# Substitutions in a nanobody designed against a Cu(I)-responsive transcriptional regulator

The starting design is a 119-residue nanobody (VHH) with no reliably predicted position on its target, a Cu(I)-responsive transcriptional regulator from Pseudomonadota. All structures, gains, losses and neutral effects described here are computed estimates, not measurements.

Target sequence: MNISEAAKLSGLSAKQIRDYEKLGLLKPAQRSFSGYRHYEEKDIERLHFIRHSRDVGFSLQQIAQLLALQDDPARNSREVKALTTQHIATLKQQIKQLEKMVSELQRWHNACQGNDSPECPILNGLNRERNGCGCD

Starting nanobody: EVQLLESGGGEVQPGGSLRLSCAASGFTISDYIMSWYRQAPGKQREWVSVIFLDGQILYAESVKGRFTISRDNAKNTLYLQMSSLRAEDTAVYYCAKFGWEIYPVKAYWGQGTLVTVKP

A model of the two together, with the target as the first chain:
């Protein structure tokens, strides 16, 4: 199948597929007689794995590591679990940071009178001249 | 036959430097994703650094700014320049070959080289 069909089947753009080839996460595509890239079913399965791993926020390095573990017959579930445990911890830290951002915005929002006055705690906080972070 | 041979490990004082080498045979290192990993006694193997086919490089946060990965395609050798070494850098260091091949894809590991940073 061509790169356009591979993109449609994988849910990735043609640019993303080419980028993964350049990174080495996908085998370089064979060329047809017309010179177009040719992809096999195994390539589409690899692209699905990459897309789903991206969707849960894994880095390119983690995806390379996961791909190697997926294909390793000597793998153990302990290694895969360790990667996901570390990733869950990273995602939880990002949730904490987002909660702090919400708390800061809520505090500035609650301090704003919503009137015709030029005074605005929201804009002051966003300018960071007054150091808007009271969460830490 | 794919082989990876790490060398350059040894004992070093805190703040010291070492350069690790990984001589590859049976494949061309510029055609694959190449990485460094390390394993301290009693701990799980952890990722240190990676260089992708297009030359993009990533580091683990714990070594960023202190370690430099590079490759010499003419010598088919991967390097890890380590500086500002700390006691927590003590480990066996492994180079690894990843990427596409015939399915299933396989990770190849070297035997490792021991780095000891004296307390």
């Amino acid at each position: 199948m061509n790169i356009s069909e591979a993109a449609k089947l994988s849910g990735l753009s043609a640019k993303q597929i080419r980028d993964y080839e350049k990174l080495g996460l996908l085998k370089p595509a064979q060329r047809s007689f017309s010179g177009y890239r040719h992809y096999e079913e195994k390539d589409i399965e690899r692209l699905h794995f990459i897309r789903h791993s991206r969707d849960v926020g894994f880095s390119l390095q983690q995806i390379a590591q996961l791909l190697a573990l997926q294909d390793d017959p000597a793998r153990n579930s302990r290694e895969v679990k360790a990667l996901t445990t570390q990733h869950i911890a990273t995602l939880k830290q990002q949730i904490k940071q987002l909660e702090k951002m919400v708390s800061e915005l809520q505090r500035w929002h609650n301090a704003c009178q919503g009137n015709d006055s030029p005074e605005c705690p929201i804009l002051n906080g966003l300018n960071r001249e007054r150091n808007g972070c009271g969460c830490d | 036959e794919v082989q990876l041979l790490e060398s350059g490990g040894g004992e070093v004082q805190p703040g010291g430097s070492l350069r690790l080498s990984c001589a590859a045979s049976g494949f061309t290192i510029s055609d694959y994703i190449m990485s460094w990993y390390r394993q301290a006694p009693g701990k799980q193997r952890e990722w240190v650094s990676v260089i992708f086919l297009d030359g993009q490089i990533l580091y683990a946060e714990s070594v960023k700014g202190r370690f430099t990965i590079s490759r010499d395609n003419a010598k088919n050798t991967l390097y890890l320049q380590m500086s500002s070494l700390r006691a927590e850098d003590t480990a066996v260091y492994y180079c690894a070959k990843f990427g596409w091949e015939i399915y299933p894809v396989k990770a190849y590991w070297g035997q490792g080289t021991l780095v000891t940073v004296k307390p």

Residues are numbered sequentially along each chain, without an antibody numbering scheme. Each variant is made from the best design so far and compared with it.

## 1. Leucine in place of Phe52

Phe52 lies in the binder's CDR2 and has no dependable contacts in the starting model. With leucine here, the predicted effect is negative, and phenylalanine stays. The variant's placement is just as uncertain, so contacts cannot explain the difference.

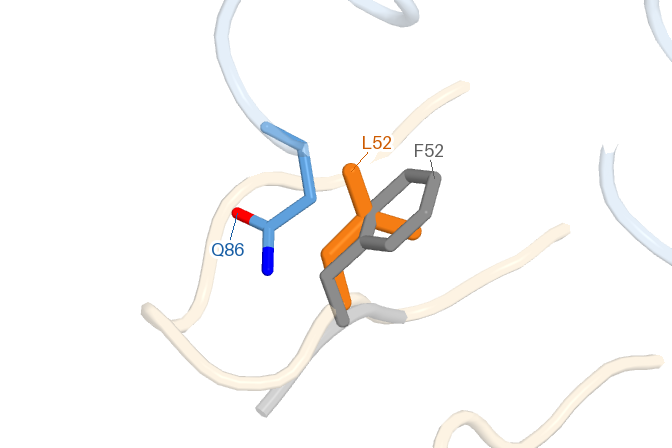
Leucine (orange) in place of Phe52 (gray), with the earlier binder laid onto the variant's pose and target Gln86 in blue. Only one of the repeated predictions is pictured each time, with dashes for its possible hydrogen bonds; the text follows the consensus of the predictions, so the two can differ.

## 2. Valine in place of Leu53

The neighboring CDR2 residue, Leu53, likewise has no assignable partners. Valine gives a predicted gain and is carried forward.

The binder now takes up a defined position, with Val53 resting against target Leu23 and Gly24 and forming a backbone-to-backbone hydrogen bond with Leu23. This is where a target helix gives way to a loop. A shorter, β-branched side chain probably lets the two backbones approach closely enough to pair.

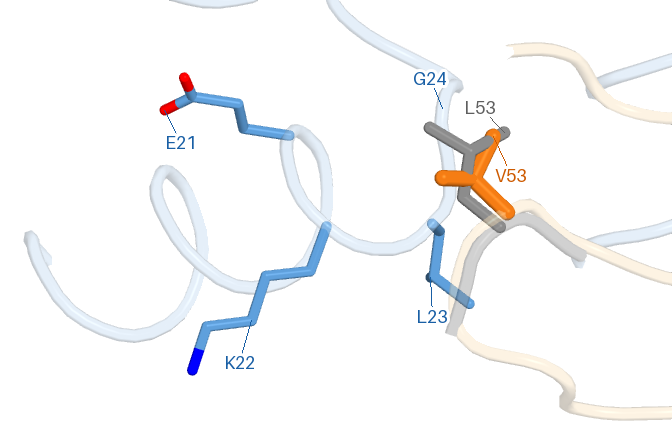
Valine in place of Leu53, shown with target Glu21, Lys22, Leu23 and Gly24.

## 3. Tyrosine in place of Val53

This substitution puts an aromatic ring where Val53 meets target Leu23 and Gly24. The modelled interface deteriorates sharply, and valine is retained. The binder can no longer be placed with confidence. Since valine outperforms both leucine and tyrosine, the site seems to have room only for a compact side chain.

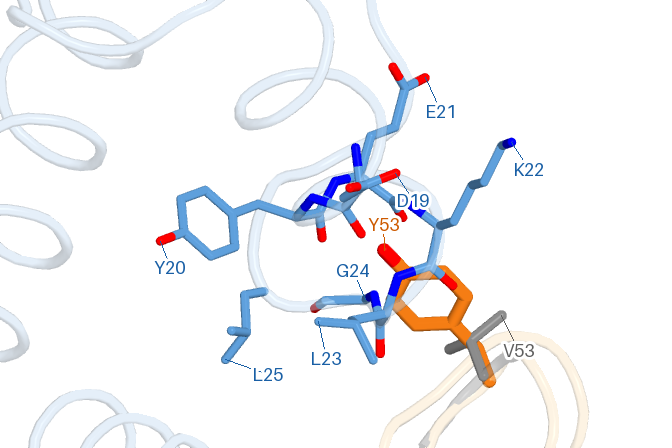
Tyrosine in place of Val53, with the variant laid onto the earlier design's pose beside target residues Asp19 through Leu25.

## 4. Phenylalanine in place of Val105

Val105, in CDR3, contacts only Leu67 on a target helix. Predicted binding is much stronger with phenylalanine, and this variant becomes the best design so far.

The ring lies against target Leu25, Ala64, Leu67 and Ala68, while the residue's backbone hydrogen-bonds to Asp71. Elsewhere, binder Tyr37 gains a hydrogen bond to target Gln61, binder Phe98 exchanges Leu67 for Gln65, and binder Trp100 leaves Pro28. The small alanines probably leave a hydrophobic hollow beside the leucines, which phenylalanine can fill and valine cannot.

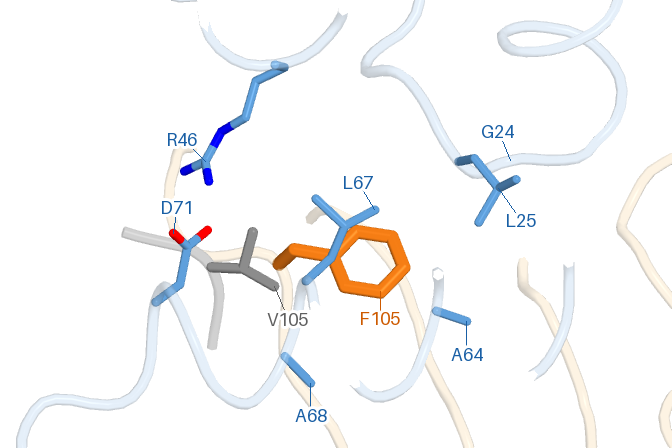
Phenylalanine in place of Val105, with target residues including Leu25, Ala64, Leu67, Ala68 and Asp71.

## 5. Leucine in place of Lys106

Lys106 of CDR3 only grazes target Ala68. Exchanging it for leucine leaves predicted binding about the same, so lysine stays. Leucine makes equally slight contact, and binder Tyr103 loses its packing against target Lys42. The position appears too peripheral for a hydrophobic side chain to bury useful surface.

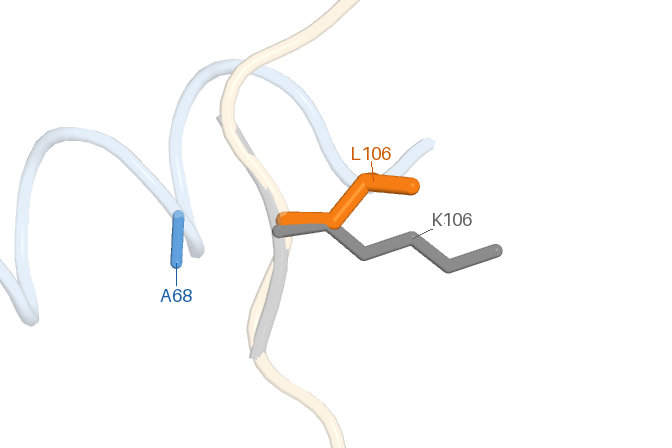
Leucine in place of Lys106, beside target Ala68.

## 6. Histidine in place of Phe98

Phe98, also in CDR3, covers Ala64, Gln65 and Ala68 on one face of the target helix. Histidine produces a large predicted loss and is not kept.

It only skims the two alanines, and the binder loses both the Tyr37 hydrogen bond to Gln61 and the Tyr103 contact with Lys42. Binder Ile33 newly reaches Leu23, and binder Trp100 reaches Pro28 and the Gly24 backbone. These scattered changes suggest that histidine shifts the wider interface, so reduced packing at position 98 need not be the cause.

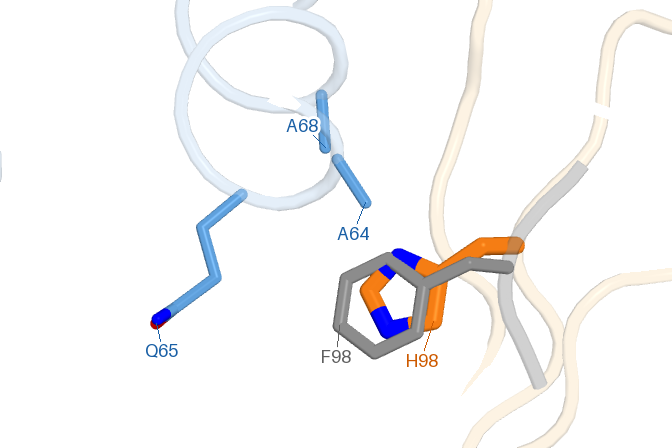
Histidine in place of Phe98, with target Ala64, Gln65 and Ala68.

## 7. Leucine in place of Phe52, alongside Val53 and Phe105

In the best design so far, Phe52 bridges target Leu23 and Leu60. Leucine is again disfavored by the calculation, and phenylalanine remains. The smaller side chain keeps Leu23 but misses Leu60, while binder Asp54 and Gln56 both lose their packing against Leu23. The ring's reach is probably needed to span the two target helices and seat the rest of CDR2.

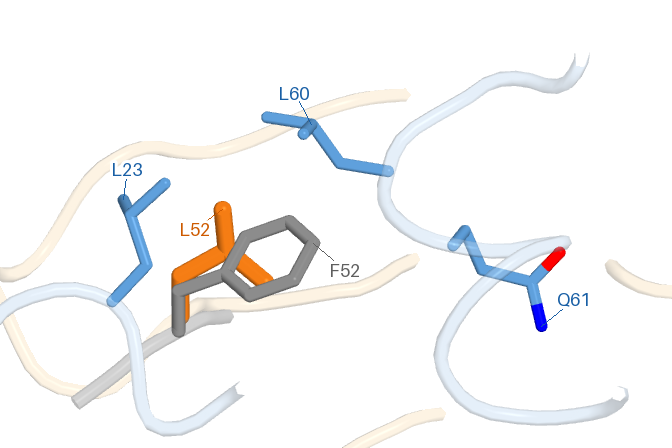
Leucine in place of Phe52, with target Leu23, Leu60 and Gln61.

## 8. Leucine in place of Phe105

Binder Phe105 sits among target Leu25, Ala64, Leu67 and Ala68, with its backbone bonded to Asp71. With leucine, predicted binding is much weaker, so Phe105 is retained.

Leucine still meets Ala64, Leu67 and Ala68 but loses Leu25 and the hydrogen bond. Binder Trp100 picks up Leu25, and binder Phe98 loses Gln65. As valine also falls well short here, hydrophobicity alone seems insufficient without a side chain large enough to join the target's helix and loop.

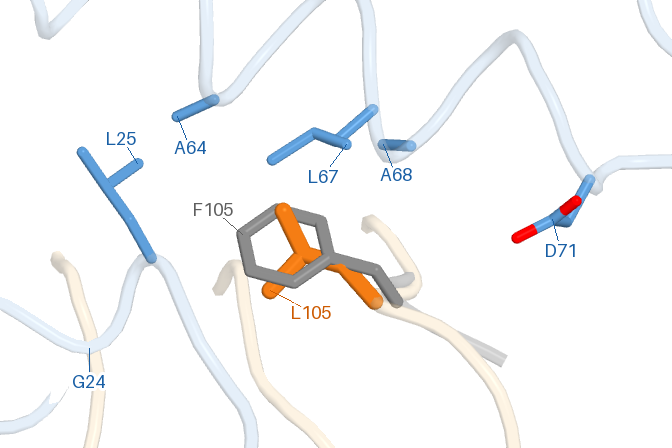
Leucine in place of Phe105, with target Gly24, Leu25, Ala64, Leu67, Ala68 and Asp71.

## 9. Glutamate in place of Leu58

Leu58, at the end of CDR2, makes marginal contact with target Gln61. The predicted effect of glutamate is neutral, and it is not adopted. It brushes target Leu60 and Gln61, while binder Phe52 gains packing against Gln61 and binder Tyr37 loses its hydrogen bond to that residue. The charge is probably tolerated because it can stay solvated at the rim.

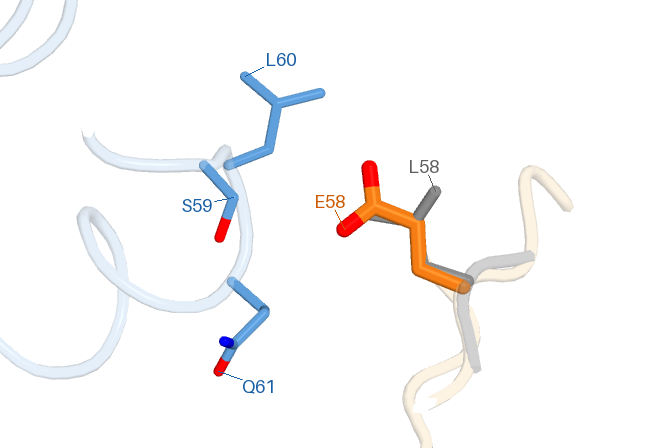
Glutamate in place of Leu58, with target Ser59, Leu60 and Gln61.

## 10. Tyrosine in place of Asp54

Asp54 in CDR2 lies against target Lys22 and Leu23 and pairs its backbone with that of Lys22. The modelled interface deteriorates with tyrosine, so aspartate stays.

The backbone hydrogen bond survives, but the Leu23 contact disappears, as does that between binder Val50 and target Gln61. The bulky ring may fit poorly where the chains run so close. Removing a negative charge near Lys22 could also contribute, although no salt bridge is modelled.

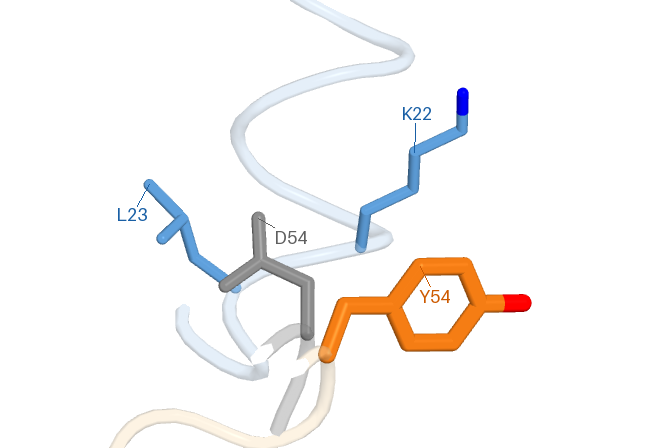
Tyrosine in place of Asp54, beside target Lys22 and Leu23.

## 11. Serine in place of Ala107

Ala107 of CDR3 is only just within reach of target Ala68. Serine is neither favored nor disfavored by the calculation, and alanine is kept. The same faint contact persists, and the added hydroxyl apparently finds no partner on the target.

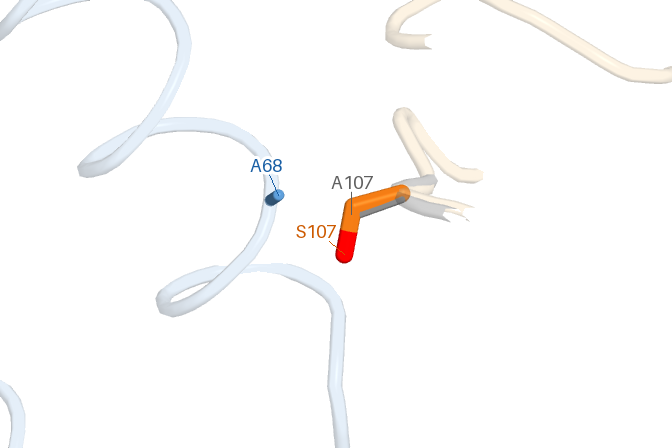
Serine in place of Ala107, beside target Ala68.

## 12. Tyrosine in place of Pro104

Pro104 in CDR3 rests against target Asp71. With tyrosine the modelled interface improves, and the substitution is carried forward.

Tyrosine contacts the same aspartate, and the differences appear among its neighbors. Binder Trp100 gains packing against target Leu25, while binder Tyr103 gives up Lys42 and forms a hydrogen bond from its backbone to Arg46. Because proline restricts backbone geometry, the benefit may come from letting the loop settle differently, more than from the new ring.

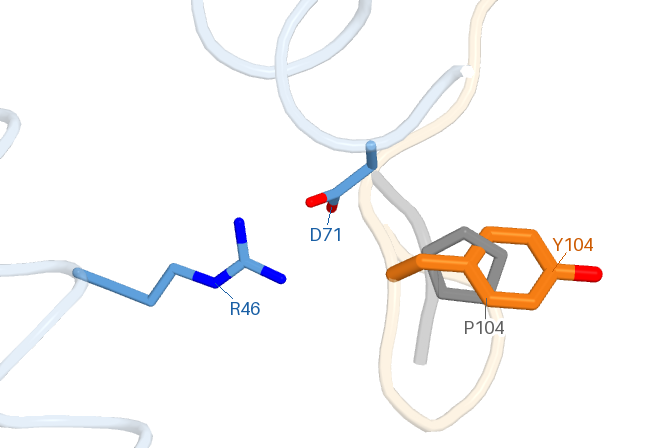
Tyrosine in place of Pro104, with target Arg46 and Asp71.

## 13. Threonine in place of Gln56

Gln56 is one of the CDR2 residues gathered around target Leu23. Predicted binding is essentially unchanged with threonine, and glutamine remains. Threonine preserves the Leu23 contact, and the backbone of binder Ile102 gains a hydrogen bond to target Lys27 without evident benefit. Either polar side chain seems able to supply the modest packing needed here.

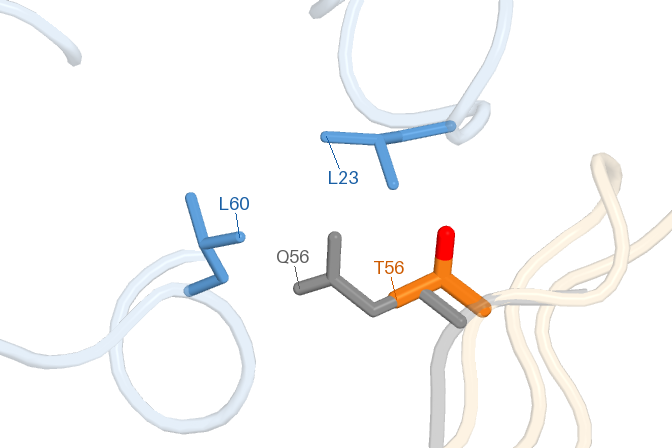
Threonine in place of Gln56, with target Leu23 and Leu60.

## 14. Proline in place of Ile33

Ile33, in CDR1, lies across Gly24 and Leu25 of the target loop. The predicted effect of proline is strongly negative, and isoleucine is retained. Proline keeps Gly24 but no longer reaches Leu25. The lost hydrophobic contact probably matters, and proline, which lacks an amide hydrogen, may also disturb the binder strand leading out of CDR1.

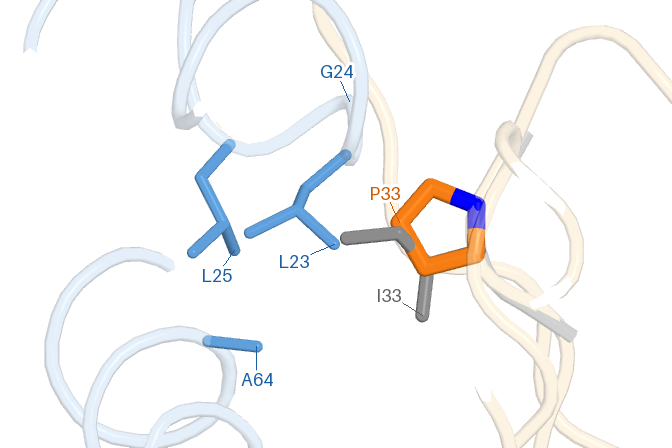
Proline in place of Ile33, with target Leu23, Gly24, Leu25 and Ala64.

## 15. Asparagine in place of Phe98

Here a small polar residue replaces the binder ring that covers target Ala64, Gln65 and Ala68. The calculation shows no clear gain or loss, and phenylalanine stays.

Asparagine makes only glancing contact with the alanines, much as histidine does, but contacts elsewhere are undisturbed. Close packing at this position therefore appears dispensable in this design. Histidine's penalty may reflect its wider rearrangement, although that variant still carries Pro104, which makes the comparison imperfect.

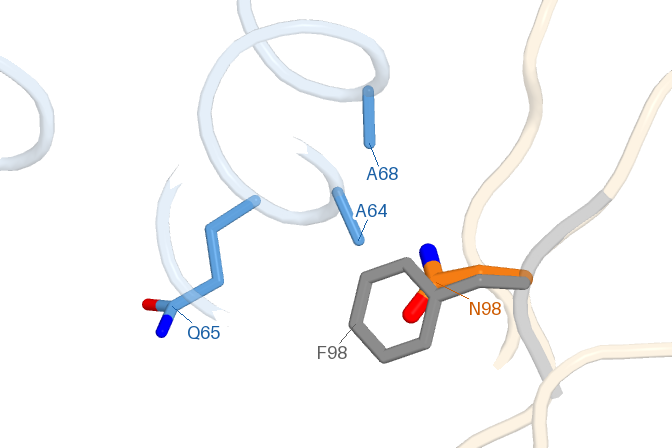
Asparagine in place of Phe98, with target Ala64, Gln65 and Ala68.

## 16. Tyrosine in place of Phe98

This substitution adds a hydroxyl to the same ring over target Ala64, Gln65 and Ala68. The modelled interface holds steady, and the best design so far keeps Phe98. Tyrosine reproduces the packing of phenylalanine, suggesting that the hydroxyl is accommodated but adds little.

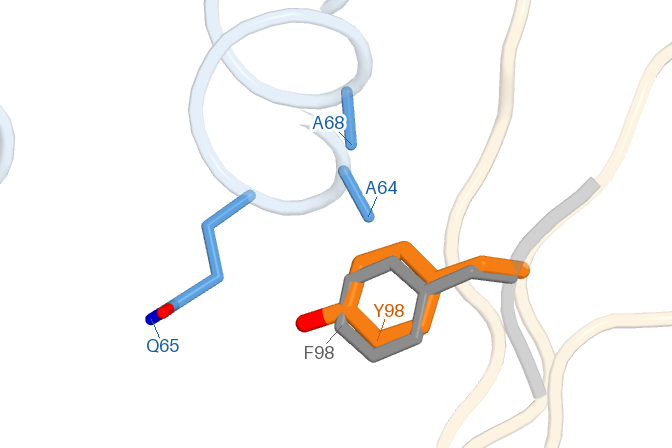
Tyrosine in place of Phe98, with target Ala64, Gln65 and Ala68.

## 17. Glycine in place of Tyr104

Glycine removes the binder side chain that leans on target Asp71. Predicted binding is about the same, and tyrosine is kept.

Gly104 has only faint contact with target Arg46 and Asp71, and the hydrogen bond from the binder's Tyr103 backbone to Arg46 is lost. Neither that bond nor the ring at position 104 thus seems essential, supporting the inference that the earlier gain comes from removing proline.

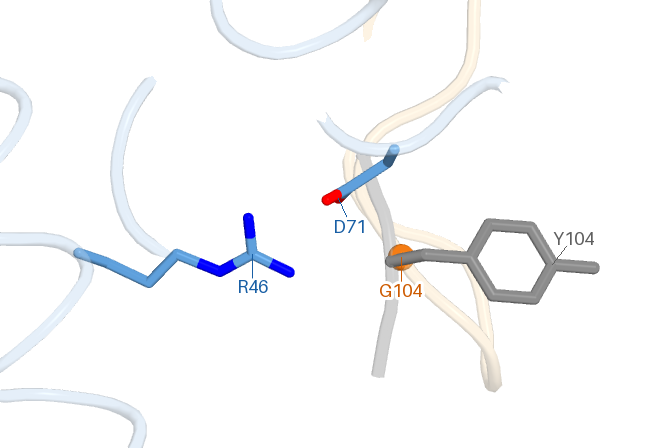
Glycine in place of Tyr104, with target Arg46 and Asp71.

## The final design and what the target favors

The best design overall is variant 12, which differs from the start by Val53, Tyr104 and Phe105. Its predicted binding is much stronger than that of the starting design, and its interface is modelled with confidence.

Final nanobody: EVQLLESGGGEVQPGGSLRLSCAASGFTISDYIMSWYRQAPGKQREWVSVIFVDGQILYAESVKGRFTISRDNAKNTLYLQMSSLRAEDTAVYYCAKFGWEIYYFKAYWGQGTLVTVKP

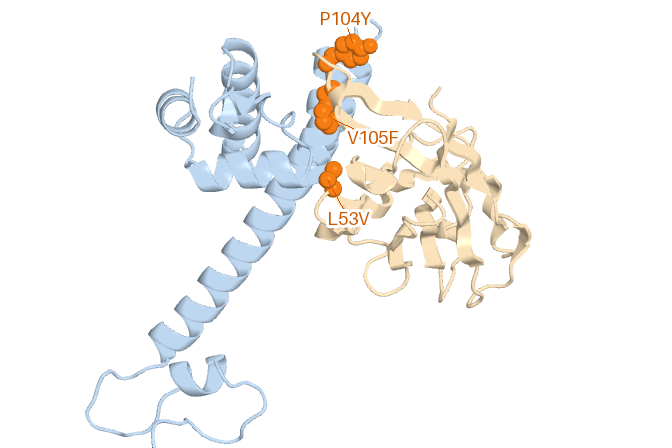
The whole final complex, with the target in pale blue, the binder in pale orange and the side chains that differ from the start as orange spheres.

The predictions favor a binder that engages both the target's Lys22 to Lys27 segment and its helix from Leu60 to Asp71. Binder Phe105 and Phe52 bridge these regions, and at both positions the aromatic ring is preferred to leucine. Along the first segment, the calculation favors compact Val53 and Asp54, which pair backbones with the target, and hydrophobic Ile33 against Leu25. Binder Trp100 also covers the target loop, and framework residues Tyr37 and Trp47 meet Gln61, although no variant tests these three directly.

The predictions disfavor bulky residues at binder positions 53 and 54, smaller aliphatic residues at 52 and 105, proline at 33 or 104, and histidine at 98. They allow phenylalanine, tyrosine or asparagine at 98 and tyrosine or glycine at 104, and are indifferent to the substitutions tried at 56, 58, 106 and 107. Above all, they favor well-fitted hydrophobic side chains around target Leu23, Leu25 and the neighboring helix face, with room left for CDR2 to approach backbone to backbone.